# Fitting a nanobody to a helix and a strand of an amidohydrolase

How can one binder accommodate nonpolar side chains, charged groups and polar backbone at a single site? This amidohydrolase from Hyphomicrobiales posed that problem with a helix that mixed alanines and leucines with glutamates, next to a short hydrophobic strand. All structures and binding outcomes described here were computed rather than measured.

Target sequence: MADTSARLFNCCTGHAAPDWKQFERLELAGCMDDPSEPGHTLGLLPAFKAKFFTIYGRFPEPDGTCEAITDVFYPLEALEVAAELALLSGLPVIVHPSLADC

Starting nanobody: DVQLVESGGGLVQPGGSLRLSCAASGFTSSIYVMGWFRQAPGKEREFIGAISWRGGSTFYAVSVKGRFTISRDNSKNTLYLQMNSLRPEDTAVYYCAAVALETGDYFYLKFYWGQGTLVTVSS

Computed backbone of the complex, before any changes:
């Protein structure tokens, strides 16, 4: 359970599962920290440029924004984590094309 | 076509044990995780636990941790749930589930369900 909390929810408050009902879907994309703006993240990167991979919860329209659920270091592990989150949430998961080429 | 078929359900007394099986067939894409859910009459479907395909890591709902064990047999493409120290509140239809990659207009992870097997825990 403790290992699972950090692996699945490390971007969530208290490493606890979010309220899945607030999201319409999950999304997986490659990311990196913005070196020019500390504390900011560049997302939607191709896999060869990504430094980590994030699973996001996507809010429904009209909001359309997202919330990070967890960061994962390796792309194959990220796919497994996304699948585990899909299982727990019952939400569909979009895998961005940059990861599909991996 | 994709199928998940559960078996092993039945009637068992409190404190007893039961082993469920789920045979998977027809998958042409990578399975990333398989797991078990249950649904008691009049209640929402409840997550029990899951096992990651590649790494074999397991995780469980708090309600069953220490009593239930998930495992798999790759040679038979079969998922198992060993249930020990059963209680009347474990009475439910138990469902096998799998998550695999699908392609269409975009790449996505799709959820597959079995038909369920009934477990009754009663004196």
């Amino acid at each position: 359970m403790a290992d699972t909390s950090a692996r699945l929810f490390n971007c969530c408050t208290g490493h606890a599962a979010p309220d899945w009902k607030q999201f319409e879907r999950l999304e997986l994309a490659g990311c990196m920290d913005d070196p020019s703006e500390p504390g900011h993240t560049l997302g939607l990167l191709p896999a060869f440029k990504a430094k980590f991979f994030t699973i996001y919860g996507r809010f429904p329209e009209p909001d359309g924004t997202c919330e990070a659920i967890t960061d994962v270091f390796y792309p194959l592990e990220a796919l497994e984590v996304a699948a585990e989150l899909a299982l727990l949430s019952g939400l569909p998961v979009i895998v961005h094309p940059s990861l599909a080429d991996c | 076509d994709v199928q998940l078929v559960e078996s092993g359900g039945g009637l068992v007394q409190p404190g007893g044990s039961l082993r469920l099986s789920c045979a998977a067939s027809g998958f042409t894409s990578s399975i990333y995780v398989m797991g078990w859910f249950r649904q008691a009459p009049g209640k929402e479907r409840e997550f029990i636990g899951a096992i990651s395909w590649r790494g074999g890591s397991t995780f469980y709902a708090v309600s069953v941790k220490g009593r239930f064990t998930i495992s798999r047999d790759n040679s038979k493409n079969t998922l198992y749930l060993q249930m020990n120290s059963l209680r009347p509140e474990d009475t439910a239809v138990y469902y096998c589930a799998a998550v695999a990659l699908e392609t269409g207009d975009y790449f996505y992870l799709k959820f597959y369900w079995g038909q369920g097997t009934l477990v009754t825990v009663s004196s």

Residues are numbered sequentially along each chain. At the start, the binder's Val33 in CDR1 and Val99 in CDR3 met the target helix at Ala83 and Leu87, while its Arg54 in CDR2 formed a salt bridge with target Glu80. CDR3 also ran along the target strand from Val93 to Val95. Each variant was built on, and compared with, the best design so far, called the reference.

## Trial 1. Position 33

The predicted outcome of asparagine in place of Val33 was a loss of binding. Valine had rested against target Ala83, Glu84 and Leu87, whereas the variant could not be placed with confidence. A polar amide probably suited this largely nonpolar patch poorly, since burying it costs hydrogen bonds to water. Valine stayed.

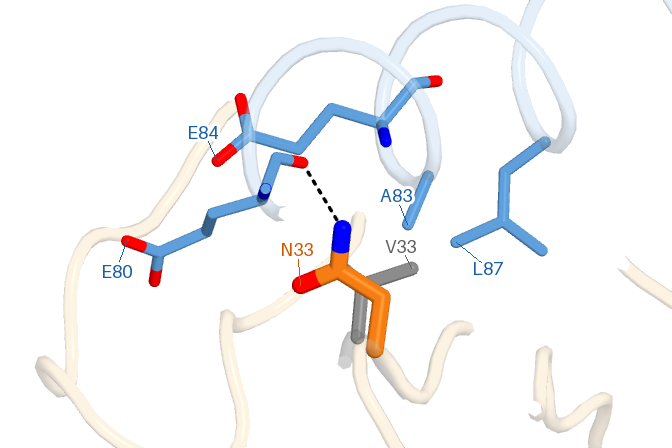
Asparagine (orange) in place of Val33 (gray), with target Glu80, Ala83, Glu84 and Leu87 (blue). Here and below, any dashes link polar atoms that lie close in one sampled model; the text follows the consensus of the predictions, so the two can differ.

## Trial 2. Positions 33, 99 and 109

Isoleucine in place of Val33, leucine in place of Val99 and glycine in place of Leu109 were together expected to weaken binding. Both valines had touched target Ala83 and Leu87, and the leucine had bridged helix and strand. No reliable arrangement emerged. The larger residues may have crowded the helix, but no single substitution could be blamed, and none was kept.

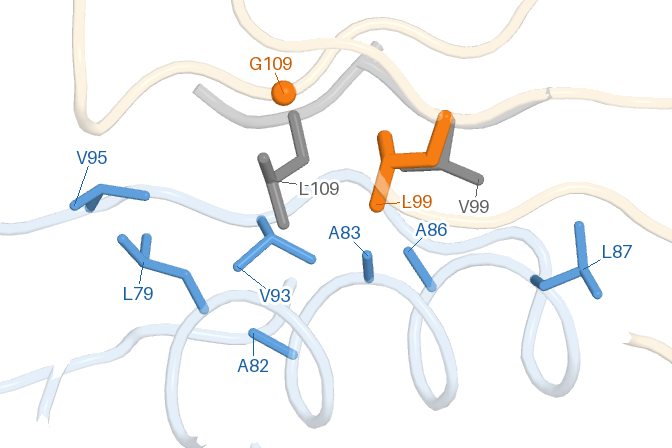
Glycine in place of Leu109 and leucine in place of Val99, overlaid on the reference pose, with target Ala83, Leu87 and Val93.

## Trial 3. Position 99

With serine in place of Val99, predicted affinity went down. This CDR3 valine had covered target Ala83 and Leu87, and without it the binder's position became uncertain. Smaller and more polar, serine presumably offered the helix too little hydrophobic surface. The reference stood.

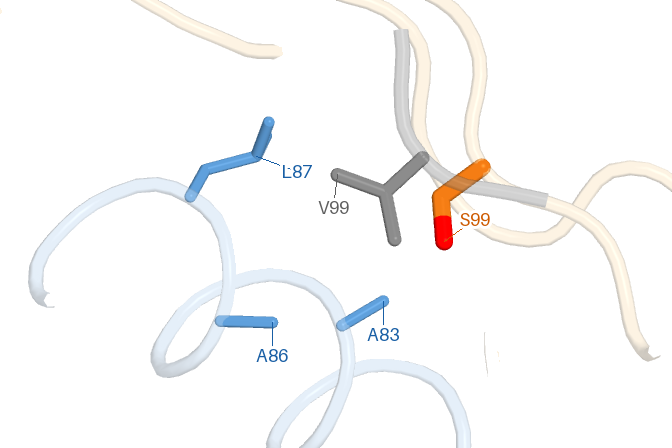
Serine in place of Val99, near target Ala83, Ala86 and Leu87.

## Trial 4. Positions 59, 109 and 111

Against the reference, tyrosine in place of Phe59, isoleucine in place of Leu109 and methionine in place of Phe111 likely tied on modelled binding. Tyrosine kept target Glu84 but exchanged target Leu88 for Thr4. Isoleucine reproduced leucine's contacts, and methionine held target Leu87 while releasing Ala86. Binder Arg54 also lost a backbone hydrogen bond to target Glu80. Opposing effects could have cancelled, and the set was not adopted.

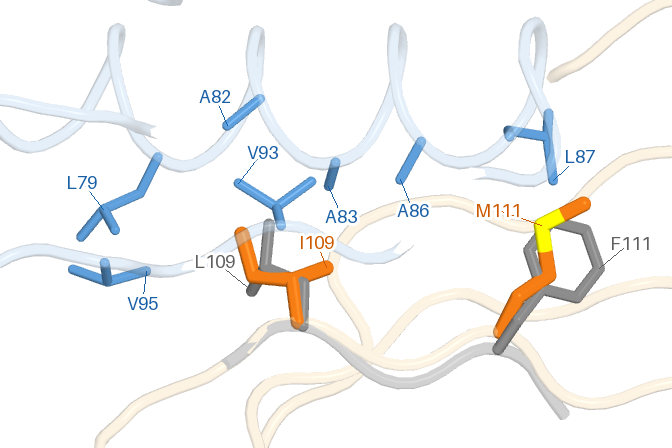
Isoleucine in place of Leu109 and methionine in place of Phe111, with target Ala83, Ala86, Leu87 and Val93.

## Trial 5. Position 106

The computed outcome of aspartate in place of Tyr106 was essentially no change in binding. The CDR3 tyrosine had leaned on target Ile94, while aspartate found no lasting partner. That ring contact therefore seemed to contribute little, though tyrosine remained in the reference.

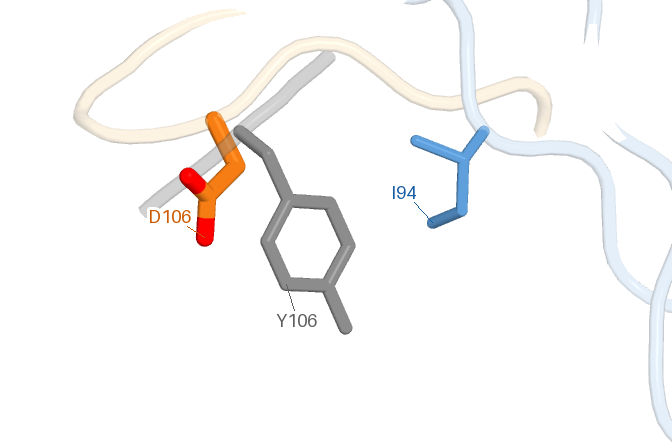
Aspartate in place of Tyr106, beside target Ile94.

## Trial 6. Position 53

Asparagine in place of Trp53 was expected to leave binding about the same. Both side chains only grazed target Glu80 from CDR2, suggesting that the large indole was doing little at the interface. The substitution was not carried forward.

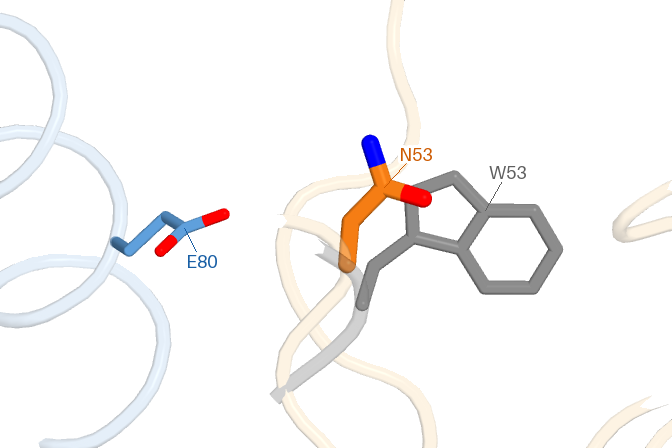
Asparagine in place of Trp53, near target Glu80.

## Trial 7. Position 53

With arginine in place of Trp53, predicted affinity stayed roughly level. Arginine can pair with a carboxylate, but here it merely brushed target Leu76 and Glu80 and made no salt bridge. Being near an opposite charge was apparently not enough, and tryptophan stayed.

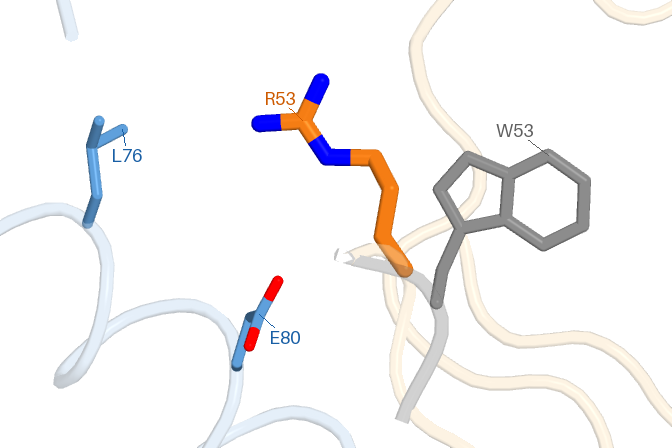
Arginine in place of Trp53, with target Leu76 and Glu80.

## Trial 8. Position 57

Against the reference, arginine in place of Ser57 likely won on modelled binding. Serine had made no steady contact from CDR2, whereas arginine reached target Arg7 and lay against it. Like charges repel, but arginines can stack their flat guanidinium groups, and the added contact may have outweighed the repulsion. This variant became the reference.

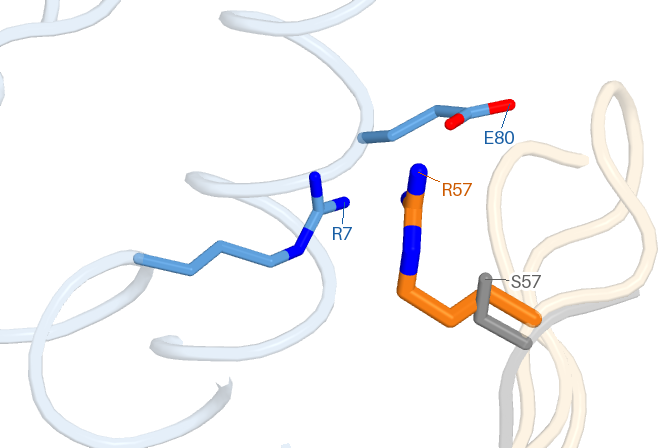
Arginine in place of Ser57, with target Arg7 and Glu80.

## Trial 9. Positions 54, 99 and 101

The predicted outcome of lysine in place of Arg54, methionine in place of Val99 and phenylalanine in place of Leu101 was a large loss of binding. The original residues had engaged the target at Glu80, the nonpolar helix face and Val95, respectively. The variant gave no dependable complex. Crowding or a disturbed salt bridge could have been responsible, but the effects could not be separated. All three were discarded.

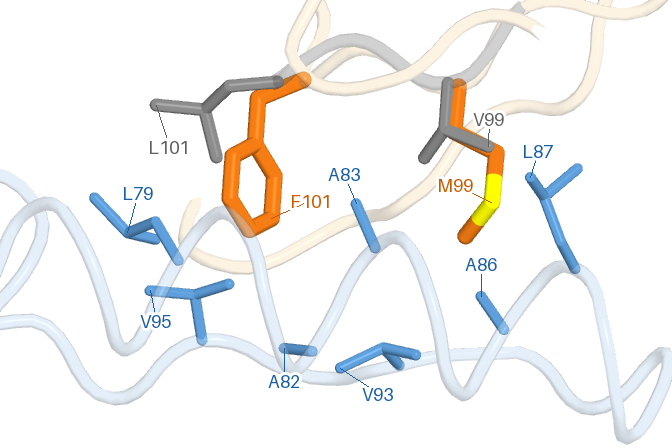
Methionine in place of Val99 and phenylalanine in place of Leu101, overlaid on the reference pose, with target Ala83, Leu87 and Val95.

## Trial 10. Position 108

Phenylalanine in place of Tyr108 was expected to make little difference to binding. Tyrosine had skimmed target Val93, Ile94 and Val95 in the reference, and phenylalanine settled against Ile94. The hydroxyl seemed dispensable, but the reference was unchanged.

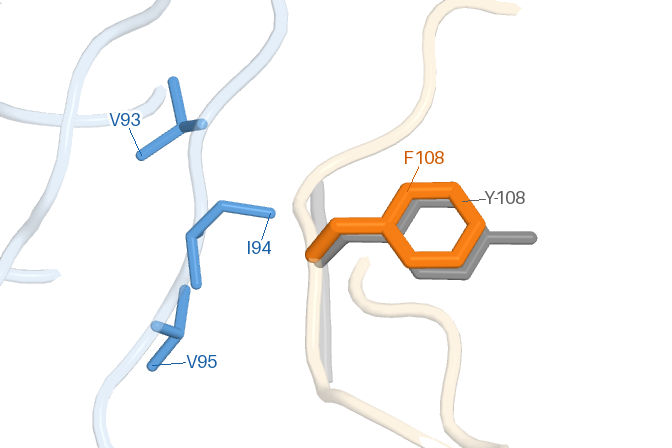
Phenylalanine in place of Tyr108, along target Val93, Ile94 and Val95.

## Trial 11. Position 32

With phenylalanine in place of Tyr32, computed affinity held about steady. The CDR1 ring kept target Leu79 and Glu80 and added Ala83, while binder Ser52 came against target Glu80. These extra contacts brought no evident benefit, and the variant was set aside.

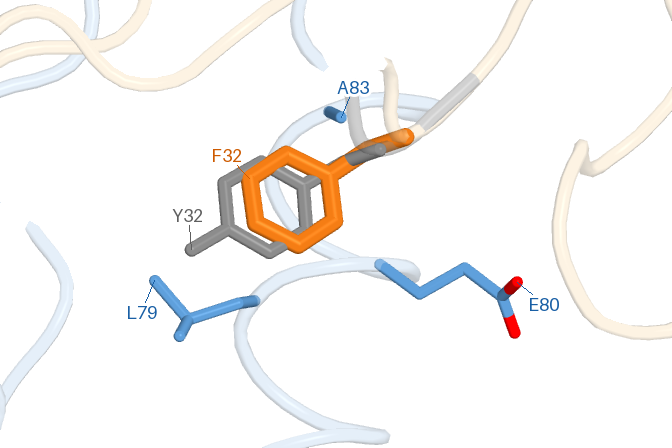
Phenylalanine in place of Tyr32, with target Leu79, Glu80 and Ala83.

## Trial 12. Position 32

Compared with the reference, leucine in place of Tyr32 likely came out ahead on predicted binding. It retained target Leu79, gained Ala83 and left Glu80. Phenylalanine had also reached that alanine, so the advantage may have come from a compact side chain covering the nonpolar residues without pressing on the glutamate. Leu32 joined the reference.

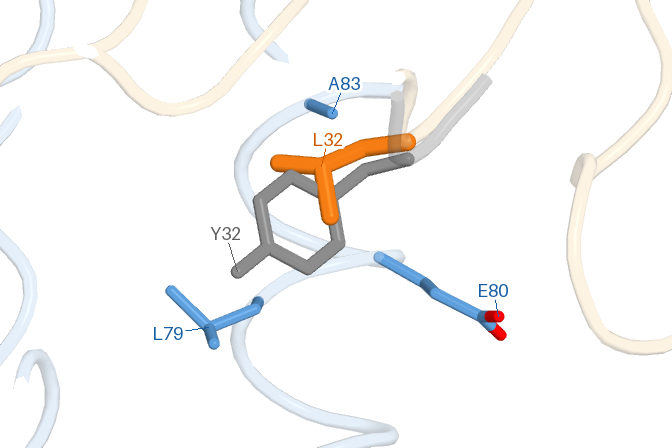
Leucine in place of Tyr32, with target Leu79, Glu80 and Ala83.

## Trial 13. Position 109

The modelled outcome of isoleucine in place of Leu109 was a large drop in binding. Both isomers touched target Ala82, Ala83, Val93 and Val95 and shared a backbone hydrogen bond with Val93, and binder Leu101 even gained target Leu79. The contacts did not explain the drop. The same substitution had been part of a tie in trial 4, so its cost may have depended on the surrounding sequence. Leucine stayed.

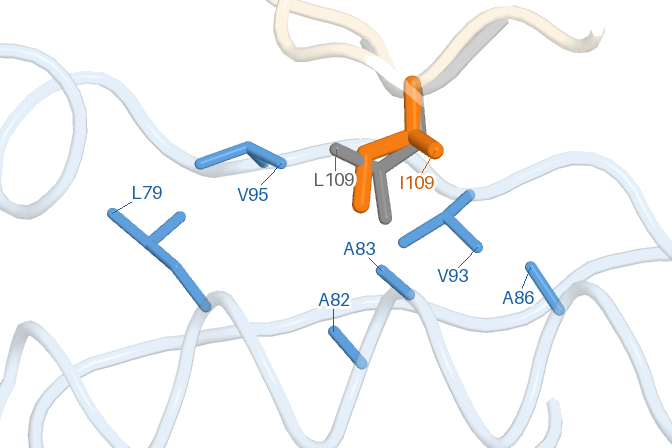
Isoleucine in place of Leu109, among target Ala82, Ala83, Val93 and Val95.

## Trial 14. Position 59

Leucine in place of Phe59 was expected to strengthen binding. The CDR2 ring had touched target Thr4, Glu84 and Leu88, whereas leucine met Leu8 and Leu88, plausibly a better nonpolar match. Nearby, target Glu80 gained a contact with binder Ser52 and a backbone hydrogen bond from binder Arg54, so loop adjustment may also have helped. Leu59 was carried forward.

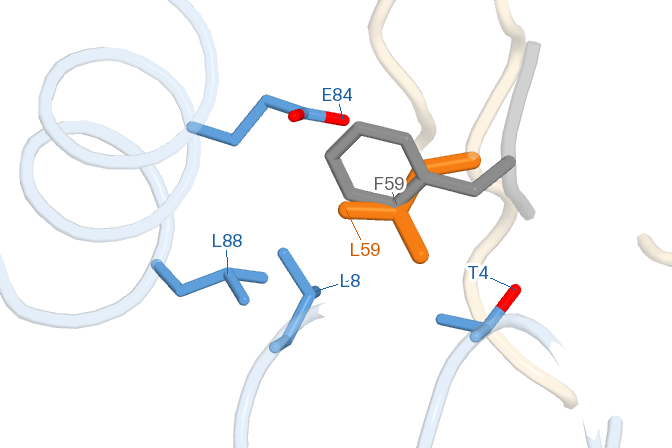
Leucine in place of Phe59, with target Thr4, Leu8, Glu84 and Leu88.

## Trial 15. Position 109

With glycine in place of Leu109, predicted affinity was about flat. Leucine's packing against helix and strand disappeared, but the backbone hydrogen bond with target Val93 survived. Binder Arg57 gained target Glu77, and binder Phe107 lost target Pro97. The contacts did not reveal why removing a whole side chain cost so little. The reference kept leucine.

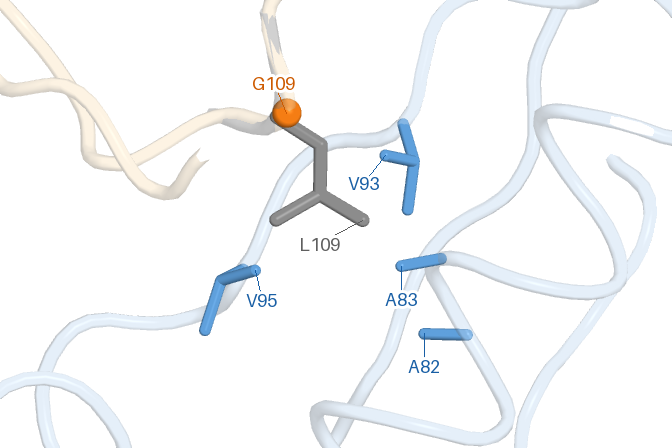
Glycine in place of Leu109, with target Ala82, Ala83, Val93 and Val95.

## Trial 16. Positions 107, 108 and 111

Against the reference, tryptophan in place of Phe107, histidine in place of Tyr108 and histidine in place of Phe111 likely won on computed binding. Tryptophan preserved the packing and backbone hydrogen bond with target Val95 but gave up target Pro97 and Ala100. Binder His108 rested on target Ile94. Binder His111 kept target Ala86 and Gly90, released Leu87 and formed a hydrogen bond to the Ala86 backbone, which a phenyl ring cannot do.

Elsewhere, binder Val99 gained target Ala86, binder Leu101 left target Val95, and binder Arg54 lost its backbone bond to target Glu80. The histidine's hydrogen bond was a plausible contributor, but no variant isolated it. All three substitutions entered the reference.

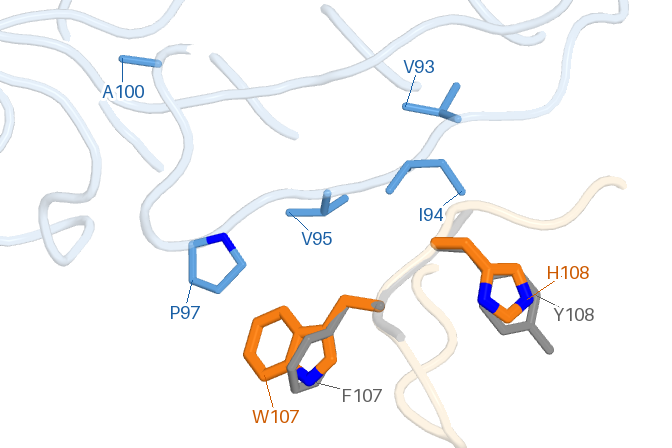
Tryptophan in place of Phe107 and histidine in place of Tyr108, with target Ile94, Val95, Pro97 and Ala100.

## Trial 17. Position 109

The predicted outcome of valine in place of Leu109 was weaker binding. Valine held target Val93 by packing and the backbone bond but lost Ala82, Ala83 and Val95. Binder Val99 also lost target Ala86, and binder His111 lost target Gly90. Since glycine had been tolerated, size alone was a poor explanation. Branching next to the backbone, shared with isoleucine, may have hindered the loop, although trial 4 suggested that such a cost could be masked. Leucine was retained.

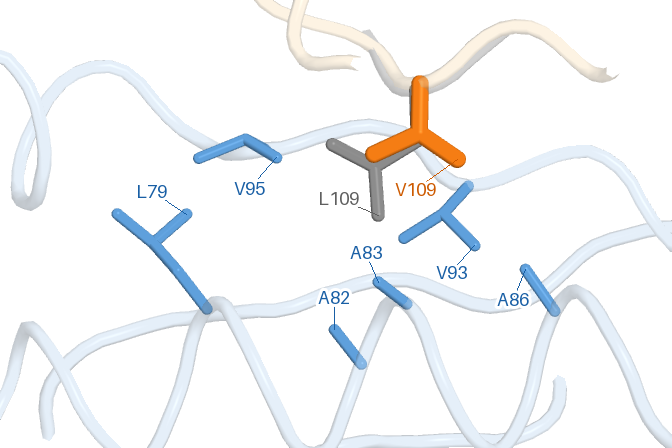
Valine in place of Leu109, with target Ala82, Ala83, Val93 and Val95.

## What the target asked of a binder

The best design came from trial 16. It carried Leu32, Arg57, Leu59, Trp107, His108 and His111, and was predicted to bind far better than the start, with a confidently modelled interface.

Final sequence: DVQLVESGGGLVQPGGSLRLSCAASGFTSSILVMGWFRQAPGKEREFIGAISWRGGRTLYAVSVKGRFTISRDNSKNTLYLQMNSLRPEDTAVYYCAAVALETGDYWHLKHYWGQGTLVTVSS

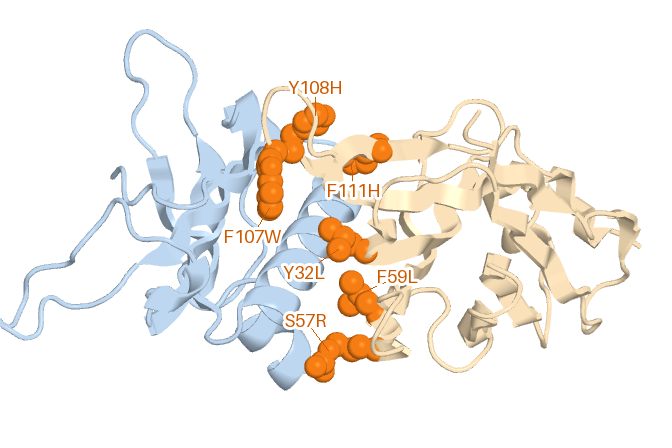
The whole final complex, with the target in pale blue, the binder in pale orange and side chains that differ from the start as orange spheres.

The predictions favored a compact nonpolar core, with binder Val33 and Val99 over target Ala83 and Leu87, accompanied by the untested framework residues Phe37 and Phe47 on target Leu87 and Leu88. Around it they preferred leucine to an aromatic ring at binder positions 32 and 59, and arginine at 57 against target Arg7. The exact partner of binder Leu59 was uncertain, as it touched target Thr4 in the final model.

In CDR3, the favored design paired the backbone at positions 107 and 109 with target Val95 and Val93, kept leucine at 109, and carried Trp107, His108 and His111 as a set. Binder positions 53 and 106 tolerated the changes tried. The predictions argued against polar residues at 33 and 99 and against isoleucine or valine alone at 109. Extra bulk at 33 or 99 also looked risky, although it was tested only alongside other substitutions.